Nanobody variants against a Clostridiaceae helix-turn-helix protein

Target, a helix-turn-helix protein from Clostridiaceae (possibly one domain of it): MVLVANTNEFNKLKKELGLNYSQLAQKIGVSRTQLWRVLNQQCVPGEQFITGFKIAFPNCEFEKFFLLQTLQQSDTQSTA

Starting nanobody (VHH): EVQLVESGGGLVQPGRSLTLSCAASGFTFDIYMMTWYRQAPGKQRELVAFITEDDTDYADSVKGRFTISRDNAKNSIYLQMNSLRPEDTALYYCAASVLSTSSPPIILRYWGQGTQVTVSS

The two are predicted to dock like this:
């Protein structure tokens, strides 16, 4: 099982703070491209992403933003 | 479960326009994000555009030329592709992400079969 980003909660946070995706990525300490891939489930959030989130948003409930679930395949899912 | 059916692909000349459609069917969970991907032969699949309730975004290579939109009444999304180039030739896929109503919730992802876009010089 792995942690996956709950994109819906990240989008709500971004809107509440009035940020664009580049600014959200900067606050977490990752590139815009890495944020985009994490939020589109093309890769799982890594240590840099998770640590950066916890530092930037210490009052956010971690379990709302990261869901523990079974990894179905690679960070780039095969299409049917 | 969610089913995704892409349509609107075809053969077009460079500089022309094409509109792709993706019709979602399924009755269990709300779709919180829909995404267009593309894959050319011998290349890695790349993210083209996505749409949520509040946001859209695009890959840099298509920004300003492609527009993603949603029609909730038809449970469909669209990709308007203008100023098409030969490098836009690819199989275009629609993907939908849903969040289950279970506790804890689970992310489920559904994929379409793809529609071919060919831009011949």
């Amino acid at each position: 099982m792995v942690l996956v980003a709950n994109t819906n909660e990240f989008n709500k946070l971004k809107k509440e703070l009035g940020l664009n995706y580049s600014q959200l990525a900067q606050k977490i300490g990752v590139s815009r491209t890495q944020l985009w891939r994490v939020l589109n489930q093309q890769c799982v959030p890594g240590e840099q992403f998770i640590t950066g989130f916890k530092i930037a948003f210490p009052n956010c409930e971690f379990e709302k933003f990261f869901l523990l679930q079974t990894l179905q395949q690679s960070d780039t899912q095969s299409t049917a | 479960e969610v089913q995704l059916v892409e349509s609107g692909g075809g053969l077009v000349q460079p500089g022309r326009s094409l509109t792709l459609s993706c019709a979602a069917s399924g009755f269990t969970f709300d779709i919180y994000m829909m995404t267009w991907y593309r894959q050319a032969p011998g290349k890695q699949r790349e993210l083209v555009a996505f749409i949520t309730e509040d946001d859209t975004d695009y890959a840099d290579s298509v920004k300003g030329r492609f527009t993603i939109s949603r029609d909730n009444a038809k449970n469909s999304i669209y990709l308007q592709m203008n100023s098409l180039r030969p490098e836009d030739t690819a199989l275009y896929y629609c993907a939908a992400s849903v969040l289950s109503t279970s506790s804890p919730p689970i992310i489920l992802r559904y994929w379409g079969q793809g529609t071919q876009v060919t831009v011949s010089s």

The site spans helical target residues, including T7, N8, K14, K15, Y21, R32, W36 and N40, loop residues Q41 and Q42, and strand residues V4, L67 and Q69. The binder's CDR1 meets T7, N8 and N40, CDR2 faces the aromatic and basic side chains, and CDR3 reaches Q41 and the strands. Numbering is sequential along each chain and follows no antibody scheme. All structures are computed rather than measured, so every binding effect is a prediction.

Design 1. Introducing T52Q/R109D lowers predicted affinity. In the starting binder, T52 in CDR2 only grazes target N11, while R109 in CDR3 hydrogen bonds to the backbone of target N40 and Q41. The variant cannot be placed reliably. Aspartate cannot donate those bonds, a plausible cost, although T52Q may contribute.

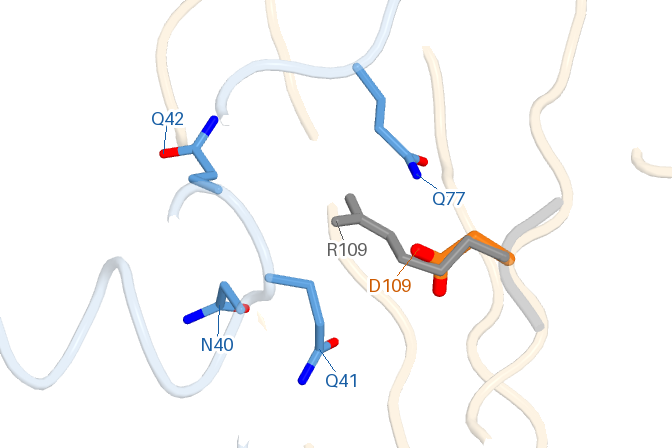
R109D laid onto the earlier design's pose, with the old side chain gray, the new one orange, and target N40, Q41 and Q42 blue. Each close-up shows one of several predicted models, with close polar atoms joined by dashes; the description keeps to bonds found in a majority of the models.

Design 2. When D57T is introduced into the running best, still the starting sequence, predicted binding declines. Binder D57 in CDR2 forms a salt bridge with target R32. The threonine variant has no dependable pose, but the missing negative charge is a likely cause.

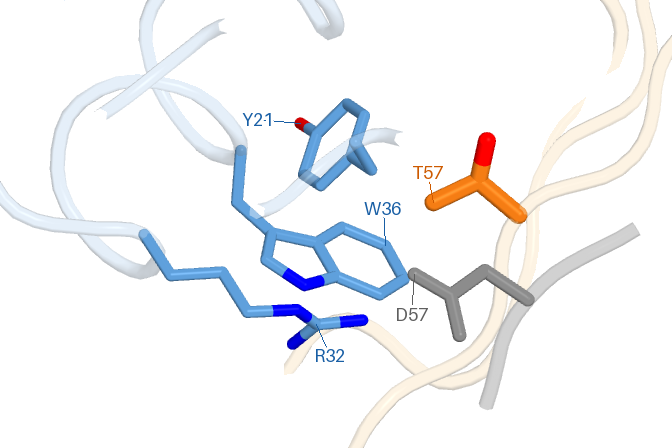
D57T with target Y21, R32 and W36.

Design 3. Variant I106R/R109L has higher predicted affinity than the running best. In CDR3, position 106 stays peripheral, near target Q69, and L109 gives up the arginine's bonds to the target N40 and Q41 backbone. Framework Y37 gains a hydrogen bond to target Q42. These contacts do not clearly explain the gain, but they show that R109 is dispensable here. Both mutations are carried forward.

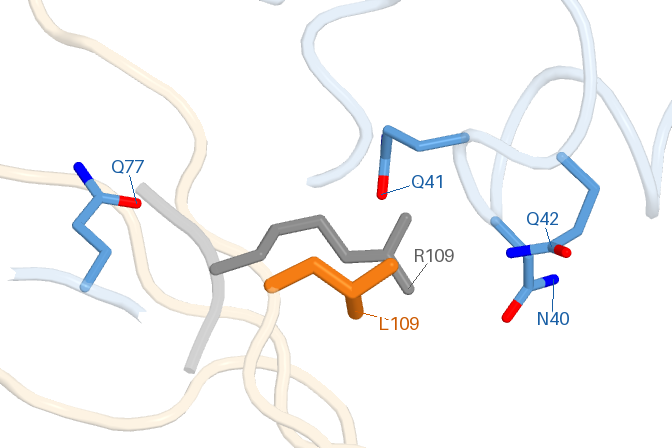
R109L with target N40, Q41 and Q42.

Design 4. The mutation modeled here is L99S, and it appears to leave binding about the same. Binder L99 in CDR3 only brushes target N6, N8 and L67, so there is probably little to lose. Serine still grazes N8, while binder M33 loses its packing against target T7. Leucine is retained.

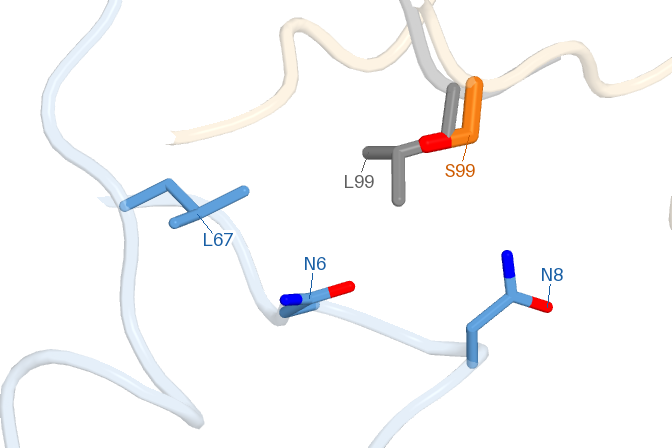
L99S with target N6, N8 and L67.

Design 5. The sequence containing M33Q/D57T is predicted to bind far more loosely. In the running best, M33 in CDR1 rests against target T7 and N40. Binder D57 now lies against target Y21 and W36, hydrogen bonding to W36 as well as pairing with R32. No reliable pose emerges. D57T is already unfavorable alone, but this pair does not separate the two effects.

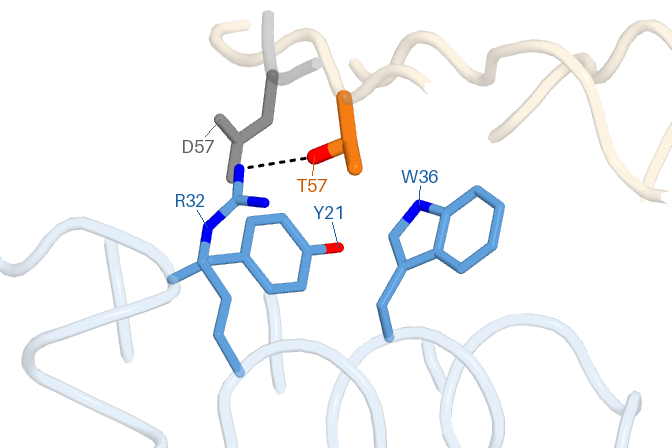
D57T beside target Y21, R32 and W36.

Design 6. With D54Y/D57M, predicted binding deteriorates sharply relative to the running best. These CDR2 aspartates form salt bridges with target K15 and R32, respectively, and the variant has no convincing placement. Removing both charges probably spoils the match to this basic surface.

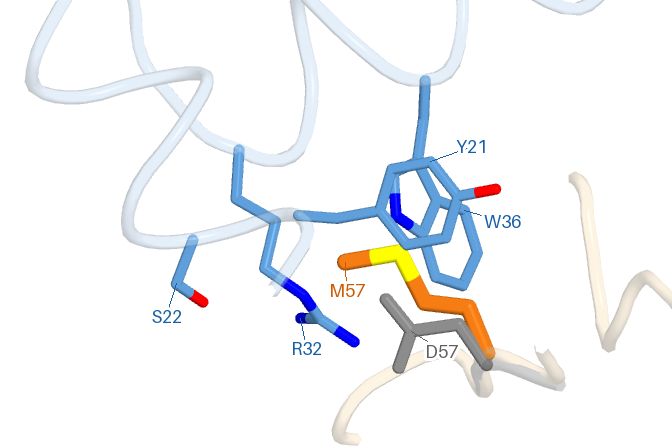
D57M laid onto the earlier design's pose, with target Y21, S22, R32 and W36.

Design 7. Introducing Y32L/Y58L keeps predicted affinity about level. In CDR1, L32 retains the tyrosine's packing against target N8 but not T7. In CDR2, position 58 bonds to target R32 through its backbone, which leucine preserves. Binder S97 gains a hydrogen bond to target Q41 while binder P105 loses its packing against target L67, so the changes may offset each other. Neither mutation is kept.

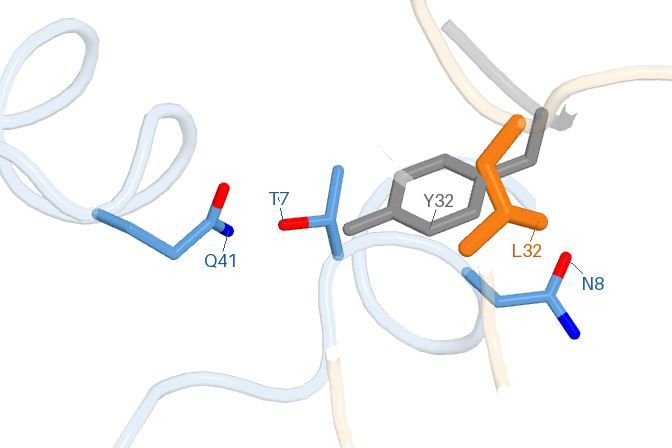
Y32L with target T7, N8 and Q41.

Design 8. When L99F/R106N is introduced, predicted binding declines steeply. Both original CDR3 residues make only glancing contact, L99 around target N8 and R106 at target Q69 and T70. The variant yields no trustworthy pose, and such light contacts do not explain so large a loss.

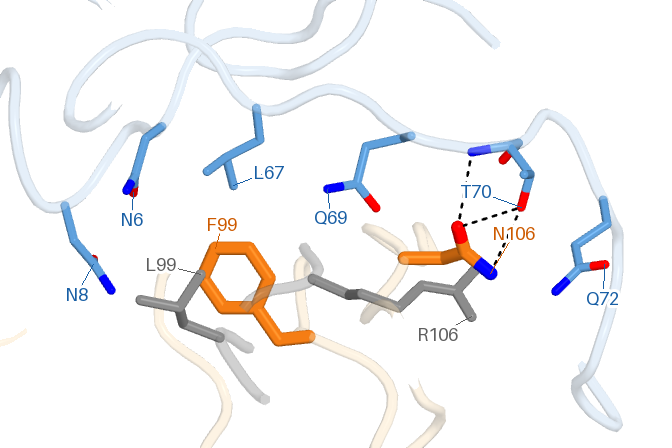
L99F/R106N with target N6, N8, L67, Q69 and T70.

Design 9. Variant D57Y has far lower predicted affinity and no settled pose. Tyrosine might seem a good partner for target Y21 and W36, but it removes the charge facing target R32 and probably crowds the space that aspartate fills.

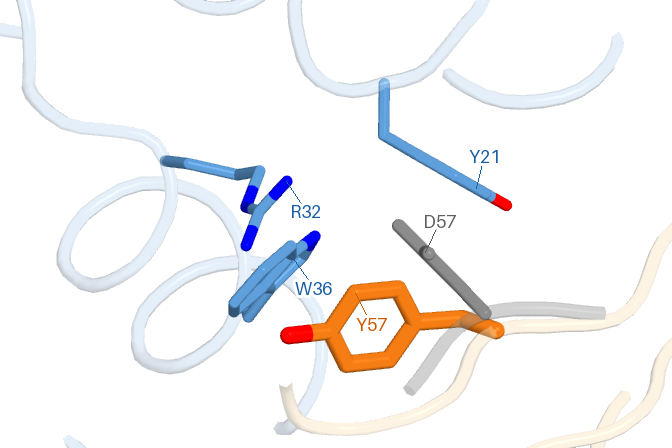
D57Y with target Y21, R32 and W36.

Design 10. Modeling D57E suggests that binding is essentially unaffected. Glutamate still packs against target Y21 and W36, although the R32 salt bridge and W36 hydrogen bond disappear. A negative charge in this area may therefore matter more than those exact bonds. Binder W111 also gains contact with target T76. The running best keeps D57.

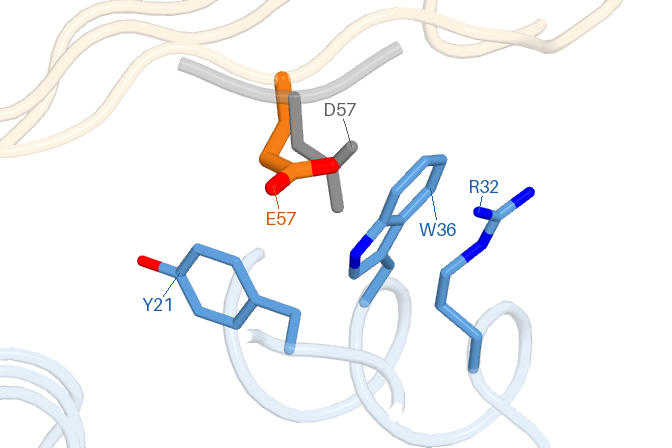
D57E with target Y21, R32 and W36.

Design 11. The sequence containing D57W is expected to bind much more loosely. A bulky, neutral indole replaces the small carboxylate that engages target R32 and W36, and the binder cannot be positioned with confidence. Lost charge and added bulk are again the likely reasons.

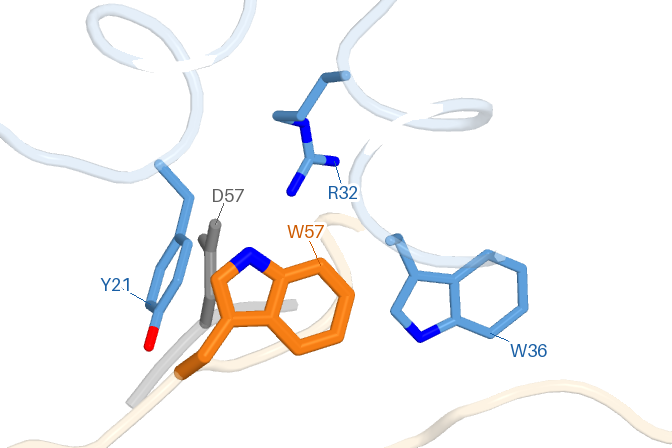
D57W with target Y21, R32 and W36.

Design 12. With T35I/D57Y, predicted binding deteriorates greatly and the pose is uncertain. Binder T35 in CDR1 hydrogen bonds to target N40, and isoleucine lacks its hydroxyl. Because D57Y alone produces a large drop, the cost of T35I is unknown.

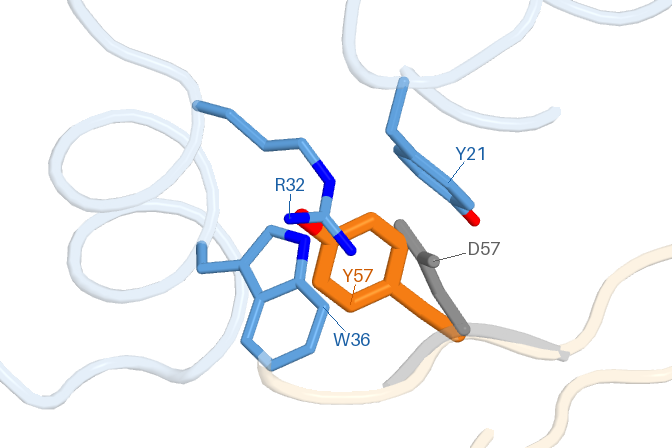
D57Y laid onto the earlier design's pose, with target Y21, R32 and W36.

Design 13. Introducing M33Q leaves predicted affinity roughly unchanged. Glutamine trades methionine's packing against target T7 and N40 for a hydrogen bond to N40, while binder T35 loses its own bond to that residue. This apparently even exchange points to D57T as the main liability in design 5. M33 is retained.

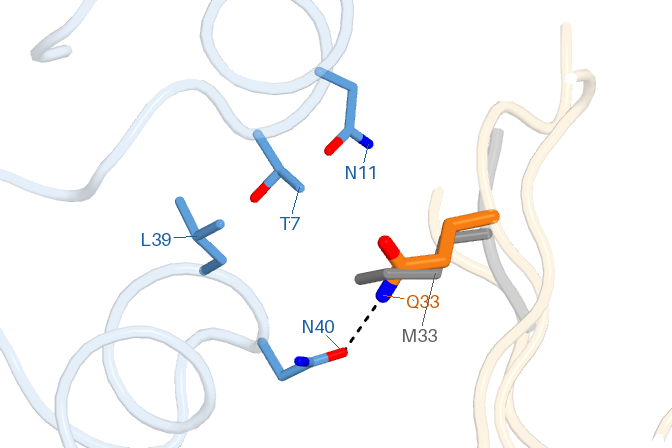
M33Q with target T7, N11, L39 and N40.

Design 14. When Y32I/Y58I is introduced, predicted binding improves greatly. Binder I32 keeps contact with target T7 and N8, and I58 keeps the backbone bond to target R32. Elsewhere, binder S97 gains a hydrogen bond to target Q41, and binder L99 and W111 settle against target N8 and Q42, respectively. Beta-branched isoleucine may seat the loops better than the leucines of design 7, though neither mutation can be credited alone. Both are carried forward.

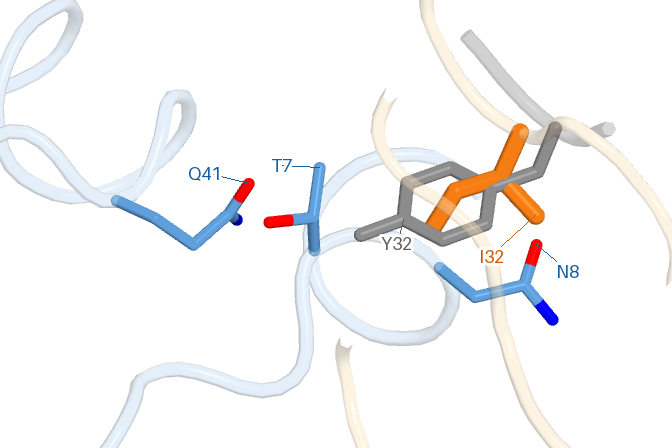
Y32I with target T7, N8 and Q41.

Design 15. Variant I32H has lower predicted affinity than the new running best. Isoleucine sits against target T7 and N8, whereas histidine makes no lasting contact. The more polar ring seems less suited to packing on this part of the helix.

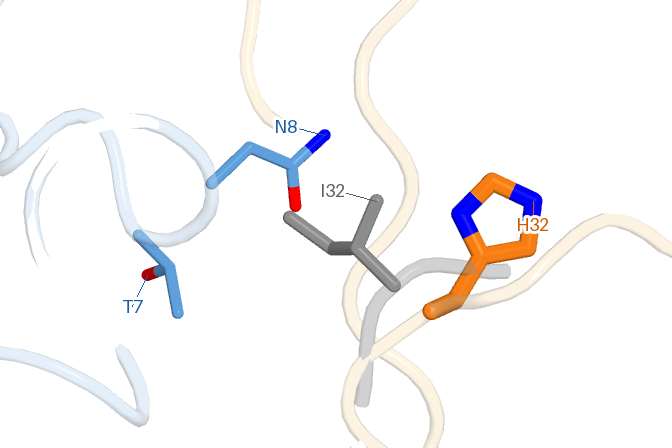
I32H with target T7 and N8.

Design 16. The modeled pair F50W/L108Y appears to impair binding severely. In CDR2, W50 keeps phenylalanine's packing against target Y21 and W36 and adds a hydrogen bond to Y21, but binder D57 loses its bond to W36. In CDR3, Y108 loses leucine's faint contact with target Q72. The larger ring at 50 may disturb its neighbors, but the contacts do not establish which mutation is responsible.

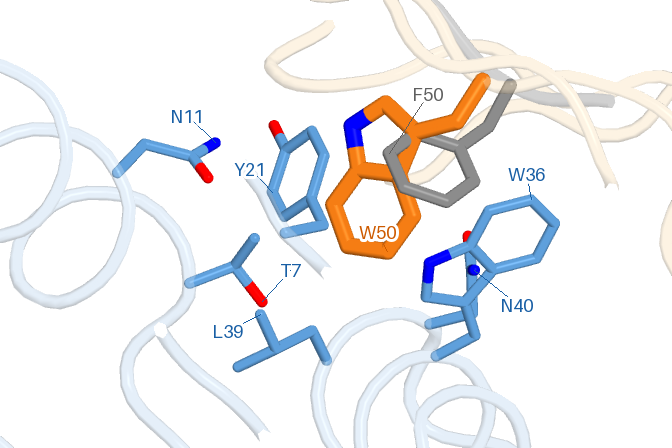
F50W with target Y21, W36, L39 and N40.

Design 17. The sequence containing S97Q is predicted to bind more tightly. Serine at this CDR3 position hydrogen bonds only to target Q41. Glutamine keeps that bond, adds others to target T7 and the L39 backbone, and packs against T7 and Q41. Its longer amide side chain apparently spans a gap that serine cannot. Binder D55 also gains packing against target K14. S97Q is carried forward.

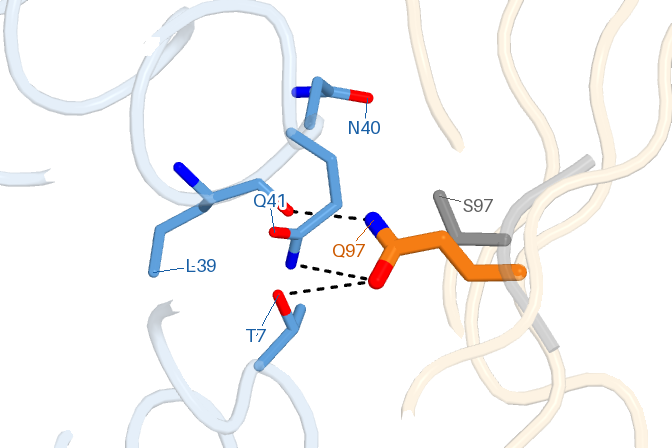
S97Q with target T7, L39, N40 and Q41.

Design 18. With F50Y/L109N, predicted binding deteriorates sharply. Binder Y50 keeps the aromatic packing and adds a hydrogen bond to target W36, while N109 exchanges a backbone bond to target Q72 for a hydrogen bond to Q41. Binder Q97 and D55 lose their packing against target Q41 and K14, respectively. The new polar bonds may not repay the cost of shedding water and losing that packing. Neither mutation is tested alone or kept.

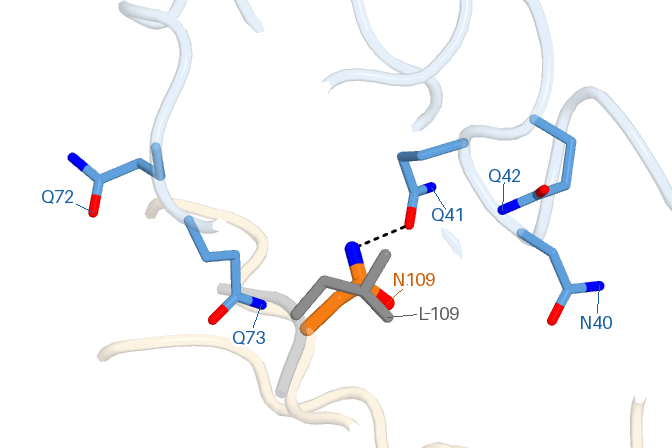
L109N with target N40, Q41, Q42 and Q72.

Design 17 is the best overall, carrying Y32I/Y58I/S97Q/I106R/R109L. It is predicted to bind far better than the start, with a confidently modeled interface.

Final sequence: EVQLVESGGGLVQPGRSLTLSCAASGFTFDIIMMTWYRQAPGKQRELVAFITEDDTDIADSVKGRFTISRDNAKNSIYLQMNSLRPEDTALYYCAAQVLSTSSPPRILLYWGQGTQVTVSS

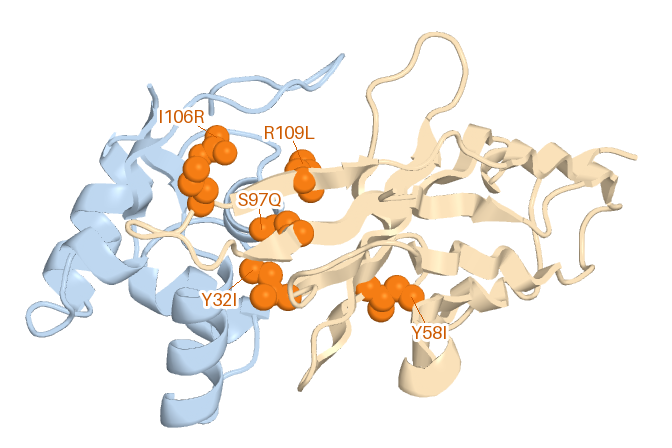
The final complex, with the target pale blue, the binder pale orange, and side chains that differ from the start as orange spheres.

The predictions favor an acidic CDR2, with binder D54, D55 and D57 facing target K15, K14 and R32. The evidence is clearest at 57, where glutamate is tolerated but threonine, tyrosine and tryptophan each reduce predicted binding. Nearby, binder F50 covers target Y21 and W36, while binder T35 and Y37 hydrogen bond to target N40 and Q42.

Around target T7, N8 and Q41, the models favor nonpolar isoleucine at binder position 32, introduced together with I58, and the long amide of glutamine at 97. Position 33 accepts methionine or glutamine, and 99 accepts leucine or serine. Binder P105 and I107 cover the target strands, with R106/L109 favored as a pair. The predictions argue against a neutral residue at 57 and histidine at 32. On the weaker evidence of paired mutations, they also disfavor larger rings at 50, aspartate or asparagine at 109, and L99F/R106N.